# A nanobody interface on an antibiotic biosynthesis monooxygenase

An arginine projecting from a helix marked the site, between a methionine-bearing helix and an arginine-rich strand. The target was an antibiotic biosynthesis monooxygenase from an Alphaproteobacteria bacterium, and the binder was a 120-residue nanobody. All structures were computed rather than measured, so every effect on binding is a prediction.

Target sequence: MGGEPMLIVTGEIEIDPAAAEALRAAALPMMEATAREPGCRFYRFYQDVGRPGVFRVYEEWESQADLDAHMTTPHMAEWRRALGEIGVRRRQVRILSGATVREL

Starting nanobody: QVQLQESGGGLVQAGGSLRLSCAASGSNIRIIYAGWYRQAPGKQRELLASITDRGYTNYADSVKDRFTISRDNAKNTVYLQINSLKPEDTAVYYCNSDIISRGGYIDNYWGQGTQVTVSS

Folding the sequences together gives this model.
Amino acid sequence: MGGEPMLIVTGEIEIDPAAAEALRAAALPMMEATAREPGCRFYRFYQDVGRPGVFRVYEEWESQADLDAHMTTPHMAEWRRALGEIGVRRRQVRILSGATVREL
Amino acid sequence: QVQLQESGGGLVQAGGSLRLSCAASGSNIRIIYAGWYRQAPGKQRELLASITDRGYTNYADSVKDRFTISRDNAKNTVYLQINSLKPEDTAVYYCNSDIISRGGYIDNYWGQGTQVTVSS
Repeated sequence: MGGEPMLIVTGEIEIDPAAAEALRAAALPMMEATAREPGCRFYRFYQDVGRPGVFRVYEEWESQADLDAHMTTPHMAEWRRALGEIGVRRRQVRILSGATVREL
Repeated sequence: QVQLQESGGGLVQAGGSLRLSCAASGSNIRIIYAGWYRQAPGKQRELLASITDRGYTNYADSVKDRFTISRDNAKNTVYLQINSLKPEDTAVYYCNSDIISRGGYIDNYWGQGTQVTVSS
């Protein structure tokens, strides 16, 4: 793992819980492809333990330029298409910057 | 509430052109990504062109010589100029956009689609 992340992207995606398997099926290839992108330090989806229709993405990117390139990749286009078919009730994602890292 | 609305579709003869518009409405919003997709009957939606708020564009190989994506930041609108149309371009055209709003939150929206029909 690198040291300090340059950018953090994180937030929630809420879907009908009945569609959770469809979201997982779309998310697996998305995570695999994104992990091979230049400047991607970390990219994963997590399902909320108490709310099976809620997923959190957590991403770490070396630079804004790497994140910009990510936005136009074919796997992002497929992800957007897949989410359109699944139906997203709520998506709230933010880019965070300026964080410093210290060890505990 | 944030909404996307496409317009500009219609019936056109082969070889003709159309300009599609995707207008975002809402308070204190900014488009940070927009993509135009199309969907013919029985097929999945396919990405045709995309543009970011930093001006980077991408095109599918099948359309890059005929389609041009552009944006007007003052109007929160993204355009797709579609030229030299062929019958196989007949489809519903959809706009998809990542929009940032108050609090720095980003969400993704689809428009309802606009029909393009190309007659031979």

Residues are numbered sequentially along each chain, without an antibody numbering scheme. Each variant was made from the best design so far, the incumbent, and compared with it. All mutations were in the binder.

## The Met71, Arg80 and Arg91 region

For Tyr33Arg + Gly103Arg, predicted binding moved sharply downward. The binder's Tyr33, in CDR1, had rested against target Met71 and Arg80 and hydrogen-bonded to the latter, while Gly103, in CDR3, grazed target Arg94. The variant could not be placed reliably. Both mutations put positive charge near target arginines, so repulsion was plausible at either position.

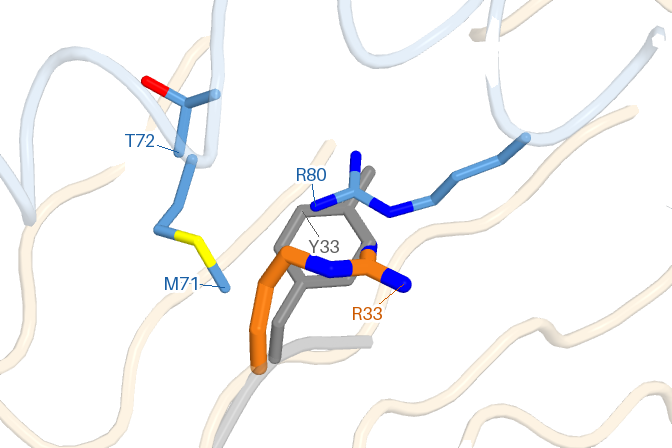
Tyr33Arg beside target Met71, Thr72 and Arg80, with the old side chain gray, the new one orange and target residues blue. Dashes in these pictures mark polar contacts in a single prediction; the text follows the consensus of the predictions, so the two can differ.

Per the model, binding after Tyr33Asp fell far below that of the incumbent. No dependable binding geometry emerged. Aspartate could in principle pair with target Arg80, but it is short and offers little nonpolar surface to Met71. This single mutation suggested that a complementary charge could not replace the ring.

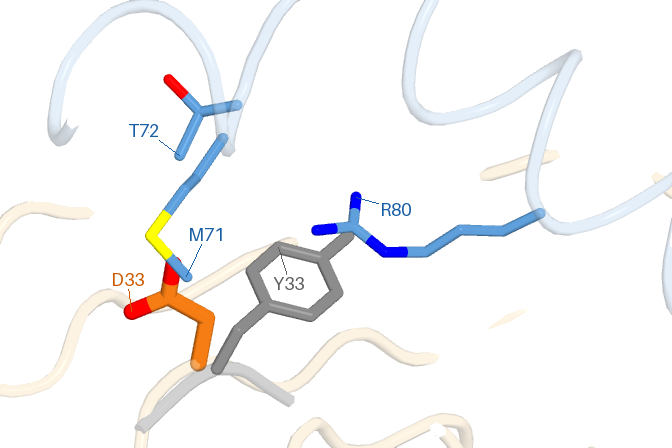
Tyr33Asp laid onto the earlier design's pose, near target Met71, Thr72 and Arg80.

Carrying Tyr33Arg + Asp107His, the binder was severely impaired in predicted binding. Its position on the target was uncertain. Besides losing the CDR1 ring, it lost the CDR3 acid that had lain against target Arg91. Both changes made the binder less suited in charge to a basic surface, although their effects could not be separated.

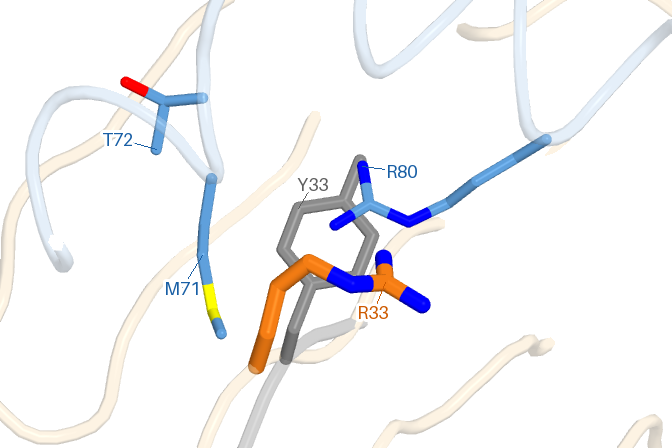
Tyr33Arg with target Met71, Thr72 and Arg80.

The predicted outcome for Tyr33Phe + Asn58Gln was a large loss. Phenylalanine kept the ring but lacked the hydroxyl available for bonding to target Arg80, and glutamine lengthened a CDR2 residue that had only brushed target Thr72. The model found no convincing placement. The hydroxyl may have mattered, but the second mutation left that open.

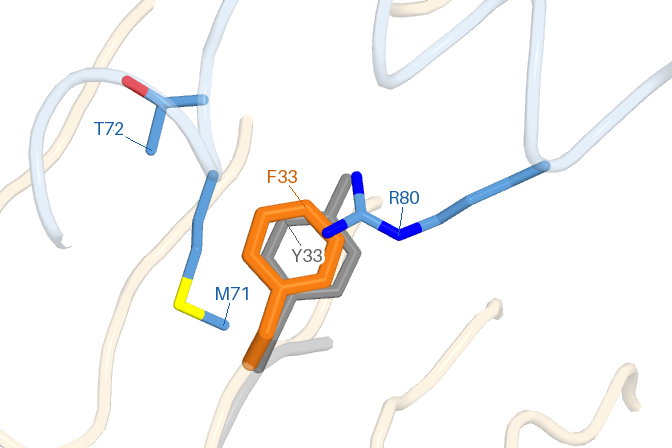
Tyr33Phe with target Met71, Thr72 and Arg80.

With Asn108Asp, the direction of predicted binding was downward. The binder's Asn108, in CDR3, had lain against target Arg91, where an acid might seem well placed. The variant nevertheless had no reliable pose, and the contacts did not explain the decline.

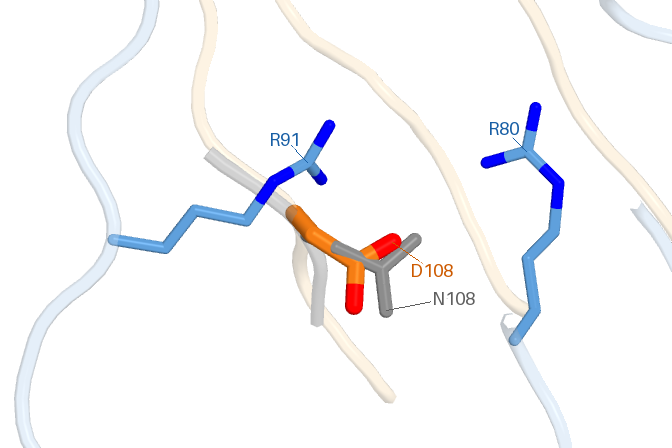
Asn108Asp with target Arg80 and Arg91.

Modeled binding after Tyr33Glu + Gly103Thr dropped steeply. Glutamate reaches farther than aspartate but likewise lacks a flat face for target Met71 and Arg80, while threonine restricts a backbone that glycine had left flexible. Either could have contributed to the uncertain placement. The starting design remained the incumbent.

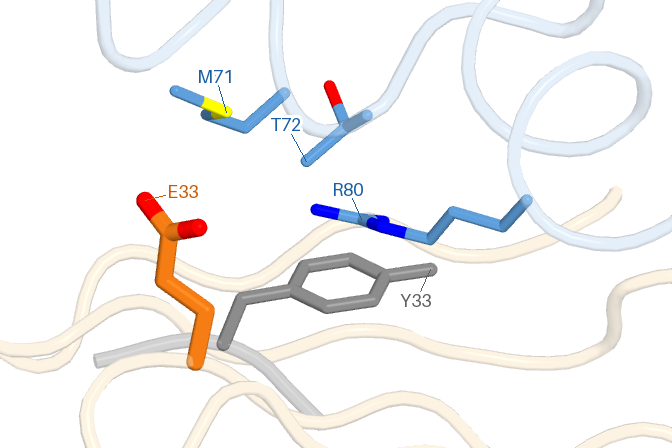
Tyr33Glu with target Met71, Thr72 and Arg80.

## CDR3 at Arg80 and Arg91

Carrying Asp98Glu + Asp107Val, the binder was improved in predicted binding and became the incumbent. Glu98 kept the salt bridges that Asp98 had made with target Arg80 and Arg91, and its longer chain also lay against Arg80. Val107 gave up the contact with Arg91 and found no consistent partner.

Elsewhere, binder Asn58 settled against target Thr72, Gly103 formed a backbone hydrogen bond to Gln92, and Tyr105 met Arg90. Binder Tyr33 lost its Met71 contact and its hydrogen bond to Arg80, and framework Tyr37 lost its bond to the target's Ala77 backbone. The gain may have reflected this broad resettling, and neither mutation could be credited alone.

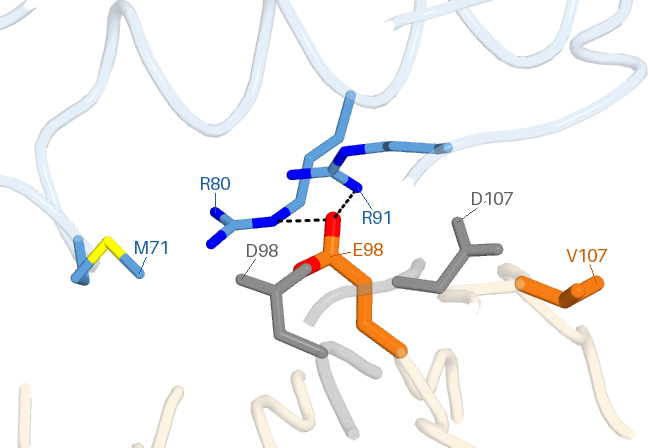
Asp98Glu + Asp107Val with target Met71, Arg80 and Arg91.

The computed outcome for Glu98Trp + Gly104Leu was a heavy loss. Tryptophan removed the charge that had bridged target Arg80 and Arg91, and leucine added bulk where the CDR3 glycine had skimmed target Arg91, Gln92 and Val93. No trustworthy complex was obtained. Lost charge pairing and crowding were both plausible causes.

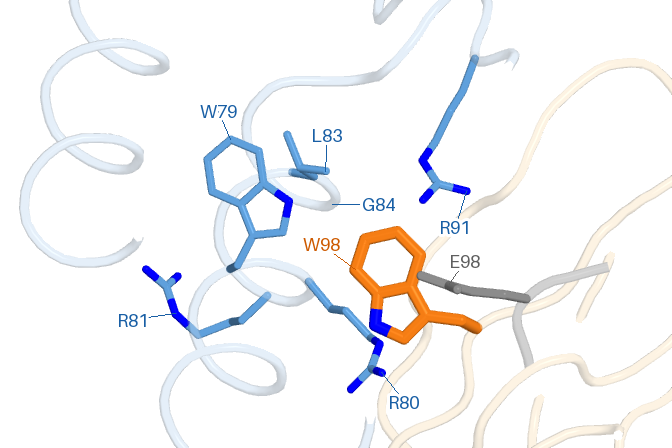
Glu98Trp with target residues including Trp79, Arg80, Arg81 and Arg91.

## CDR2 and CDR1 along the Asp68 helix

For Arg54Asn + Asn58Lys, predicted binding moved upward, and both mutations were carried forward. In CDR2, Arg54 had touched target Gln64 and formed a salt bridge with Asp68, whereas Asn54 made a hydrogen bond to Asp68. Lys58 kept the contact with target Thr72, and binder Tyr33 regained Met71. The shorter residue at 54 may have let the loop sit better on the helix, though its effect was not isolated.

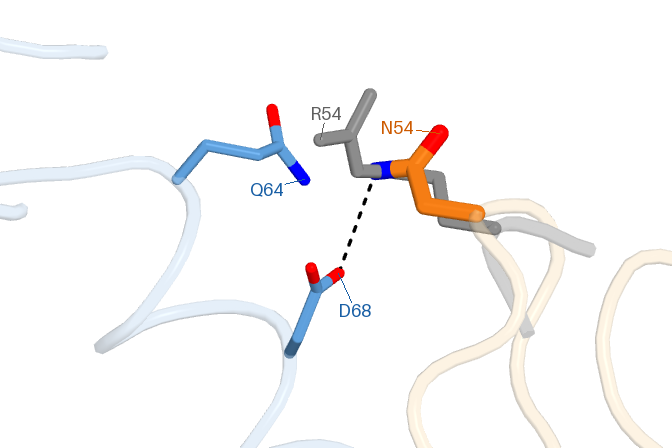
Arg54Asn with target Gln64 and Asp68.

Per the model, binding after Lys58Arg rose again, giving a new incumbent. Lysine had simply leaned on target Thr72. Arginine retained that contact and added hydrogen bonds to Thr72 and to the backbones of Ala69 and Thr72. Because the mutation came alone and preserved the charge, the gain probably arose from the guanidinium group, whose spread of donors suits exposed oxygens near a helix end.

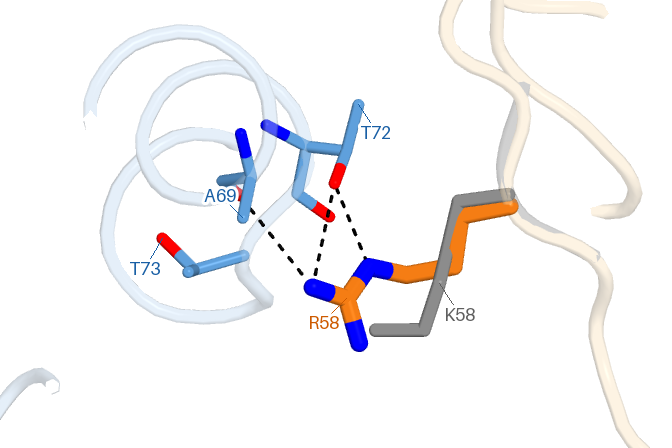
Lys58Arg with target Ala69, Thr72 and Thr73.

Carrying Tyr33Asp + Thr52Ile, the binder was greatly impaired in predicted binding. Its Tyr33 had covered target Met71 and Arg80, and Thr52, in CDR2, had sat against Asp68 and Met71. The variant's placement was unresolved. Isoleucine put a larger, nonpolar group beside an acid, but Tyr33Asp had been damaging alone and might have accounted for the result.

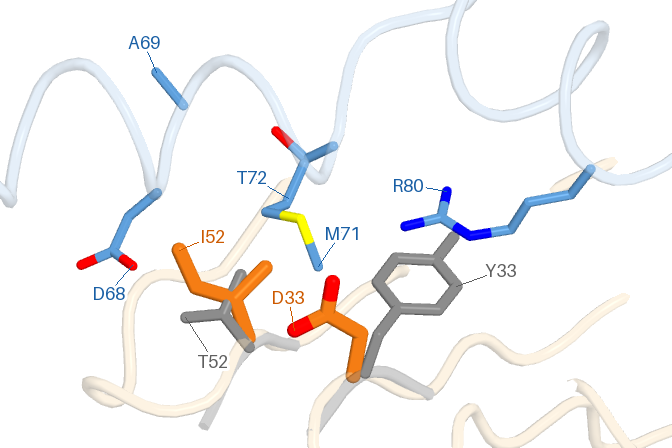
Tyr33Asp + Thr52Ile laid onto the earlier design's pose, with target Asp68, Ala69, Met71, Thr72 and Arg80.

The predicted outcome for Tyr56Ser + Asn108Gly was a large loss. The CDR2 tyrosine had spread across target Asp68, Ala69 and Thr72, while Asn108 by then had only slight contact with target Arg80. Neither replacement held a steady contact. Loss of the broad ring was the more obvious explanation, although glycine could also have loosened CDR3.

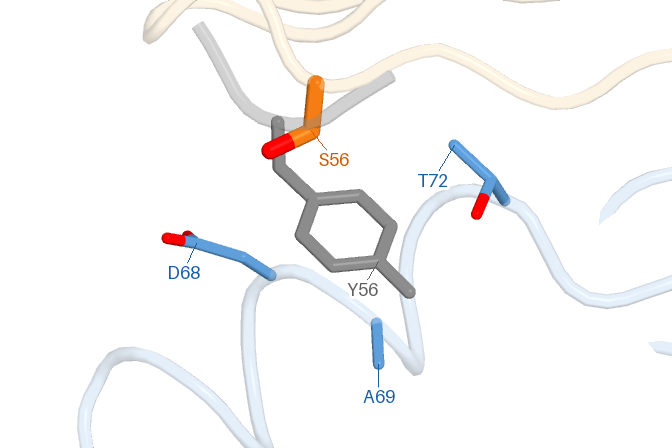
Tyr56Ser with target Asp68, Ala69 and Thr72.

## CDR3 along the Arg89–Val93 strand

With Tyr105Val + Ile106Val, predicted binding went markedly downward. The binder's Tyr105 had lain over target Arg90 and Gln92, whereas valine only grazed Arg91 and Gln92. Val106 preserved the backbone-to-backbone hydrogen bond and the packing that Ile106 had made with Arg91, but no longer reached Val93. Binder Arg58 also lost its bond to the Thr72 backbone. Main-chain pairing apparently could not make up for reduced side-chain coverage.

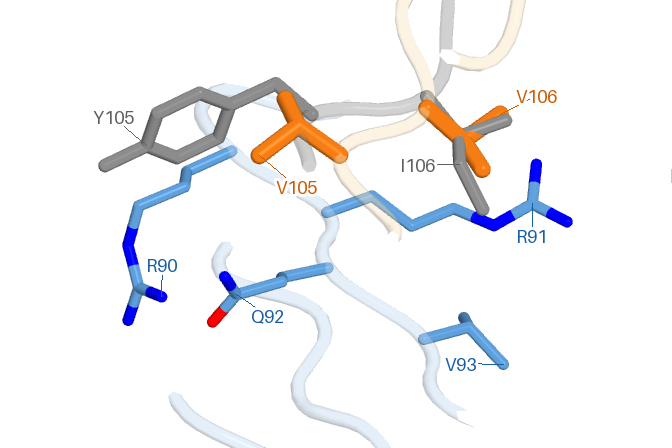
Tyr105Val + Ile106Val with target Arg90, Arg91, Gln92 and Val93.

Modeled binding after Glu98Asp + Val107Tyr moved upward, and this variant became the incumbent. The restored Asp98 kept the packing and salt bridge with target Arg80 but not the bridge to Arg91. Where valine had lacked a partner, Tyr107 lay against target Arg89 and Arg90 and hydrogen-bonded to the Arg89 backbone. Aromatic rings fit well along arginine side chains, so the tyrosine was the likelier source of the gain, although it was not tested alone.

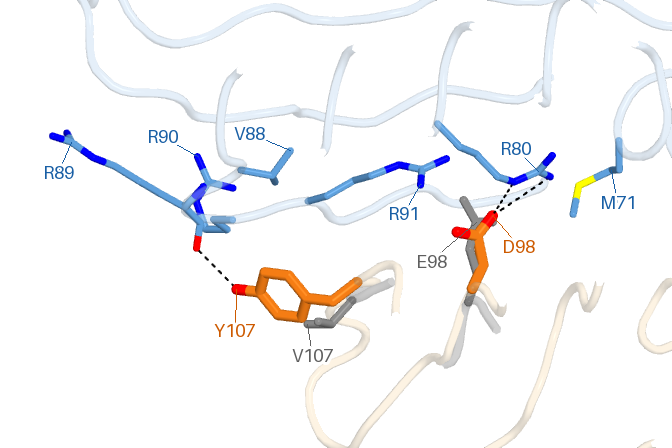
Glu98Asp + Val107Tyr with target residues including Arg80, Arg89, Arg90 and Arg91.

## CDR2 at Asp68 and Thr72

Carrying Asn54Arg + Arg58His, the binder was strongly impaired in predicted binding. Arg54 recovered its salt bridge with target Asp68 and its contact with Gln64, but His58 made only glancing contact with Thr72 and lost the arginine's hydrogen bonds.

Binder framework residues Tyr37, Gln44 and Leu47 regained contacts with target Ala77 or Arg81. Meanwhile, binder Thr52 parted from Asp68, Tyr56 from Thr72, and Gly103 lost its bond to Gln92. The binder seemed to have slipped toward its starting arrangement, and the recovered contacts did not compensate.

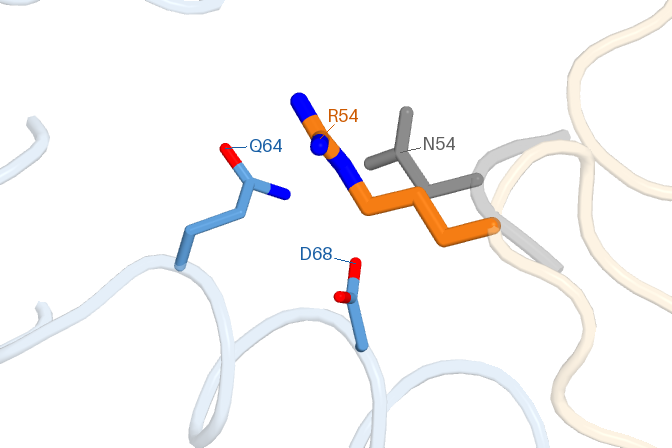
Asn54Arg with target Gln64 and Asp68.

The computed outcome for Arg58Glu + Gly103His was a severe loss. Glutamate could not donate the hydrogen bonds that Arg58 had made at target Ala69 and Thr72. Histidine added bulk where the glycine backbone had bonded to target Gln92. The variant could not be positioned with confidence, and either change could have been responsible.

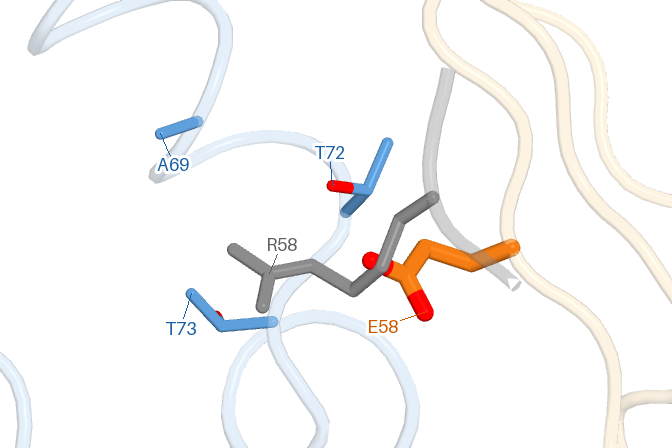
Arg58Glu with target Ala69, Thr72 and Thr73.

## The resulting complex

The best design was the incumbent established by Glu98Asp + Val107Tyr. It differed from the start by Arg54Asn + Asn58Arg + Asp107Tyr, with position 98 back at aspartate. It was predicted to bind far better than the starting nanobody, and its interface was modeled with confidence.

Final nanobody: QVQLQESGGGLVQAGGSLRLSCAASGSNIRIIYAGWYRQAPGKQRELLASITDNGYTRYADSVKDRFTISRDNAKNTVYLQINSLKPEDTAVYYCNSDIISRGGYIYNYWGQGTQVTVSS

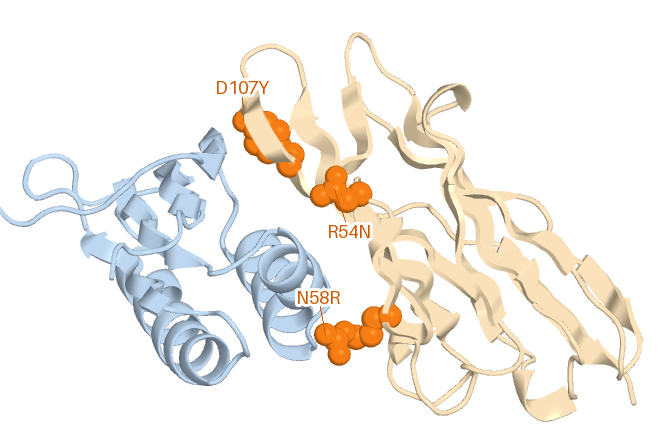
The final complex, with the target pale blue, the binder pale orange and side chains that differ from the start as orange spheres.

## What the target wants from a binder

At target Met71 and Arg80, the predictions favored tyrosine at binder position 33 and an acid at 98. Aspartate and glutamate both served at 98, and the salt bridge to Arg80 persisted through every improvement.

Along the target's Asp68–Thr72 helix, they favored a hydrogen-bond donor with long reach at binder position 58, where arginine outperformed lysine. It was accompanied by a broad ring at Tyr56 and small polar residues at Thr52 and Asn54. On the Arg89–Val93 strand, they favored tyrosines at binder positions 105 and 107, with Ile106 and Gly103 supplying backbone hydrogen bonds. Much of this support came from paired mutations, so individual contributions remained uncertain.

The predictions argued against replacing Tyr33, shrinking the other contacting side chains at 56, 105 and 106, or enlarging the CDR3 glycines at 103 and 104. They also discouraged choosing residues by charge alone: acids at 33 and 108 lowered predicted binding despite the nearby target arginines. This basic surface was best matched by one well-placed acid, aromatic coverage and hydrogen bonds to its backbone.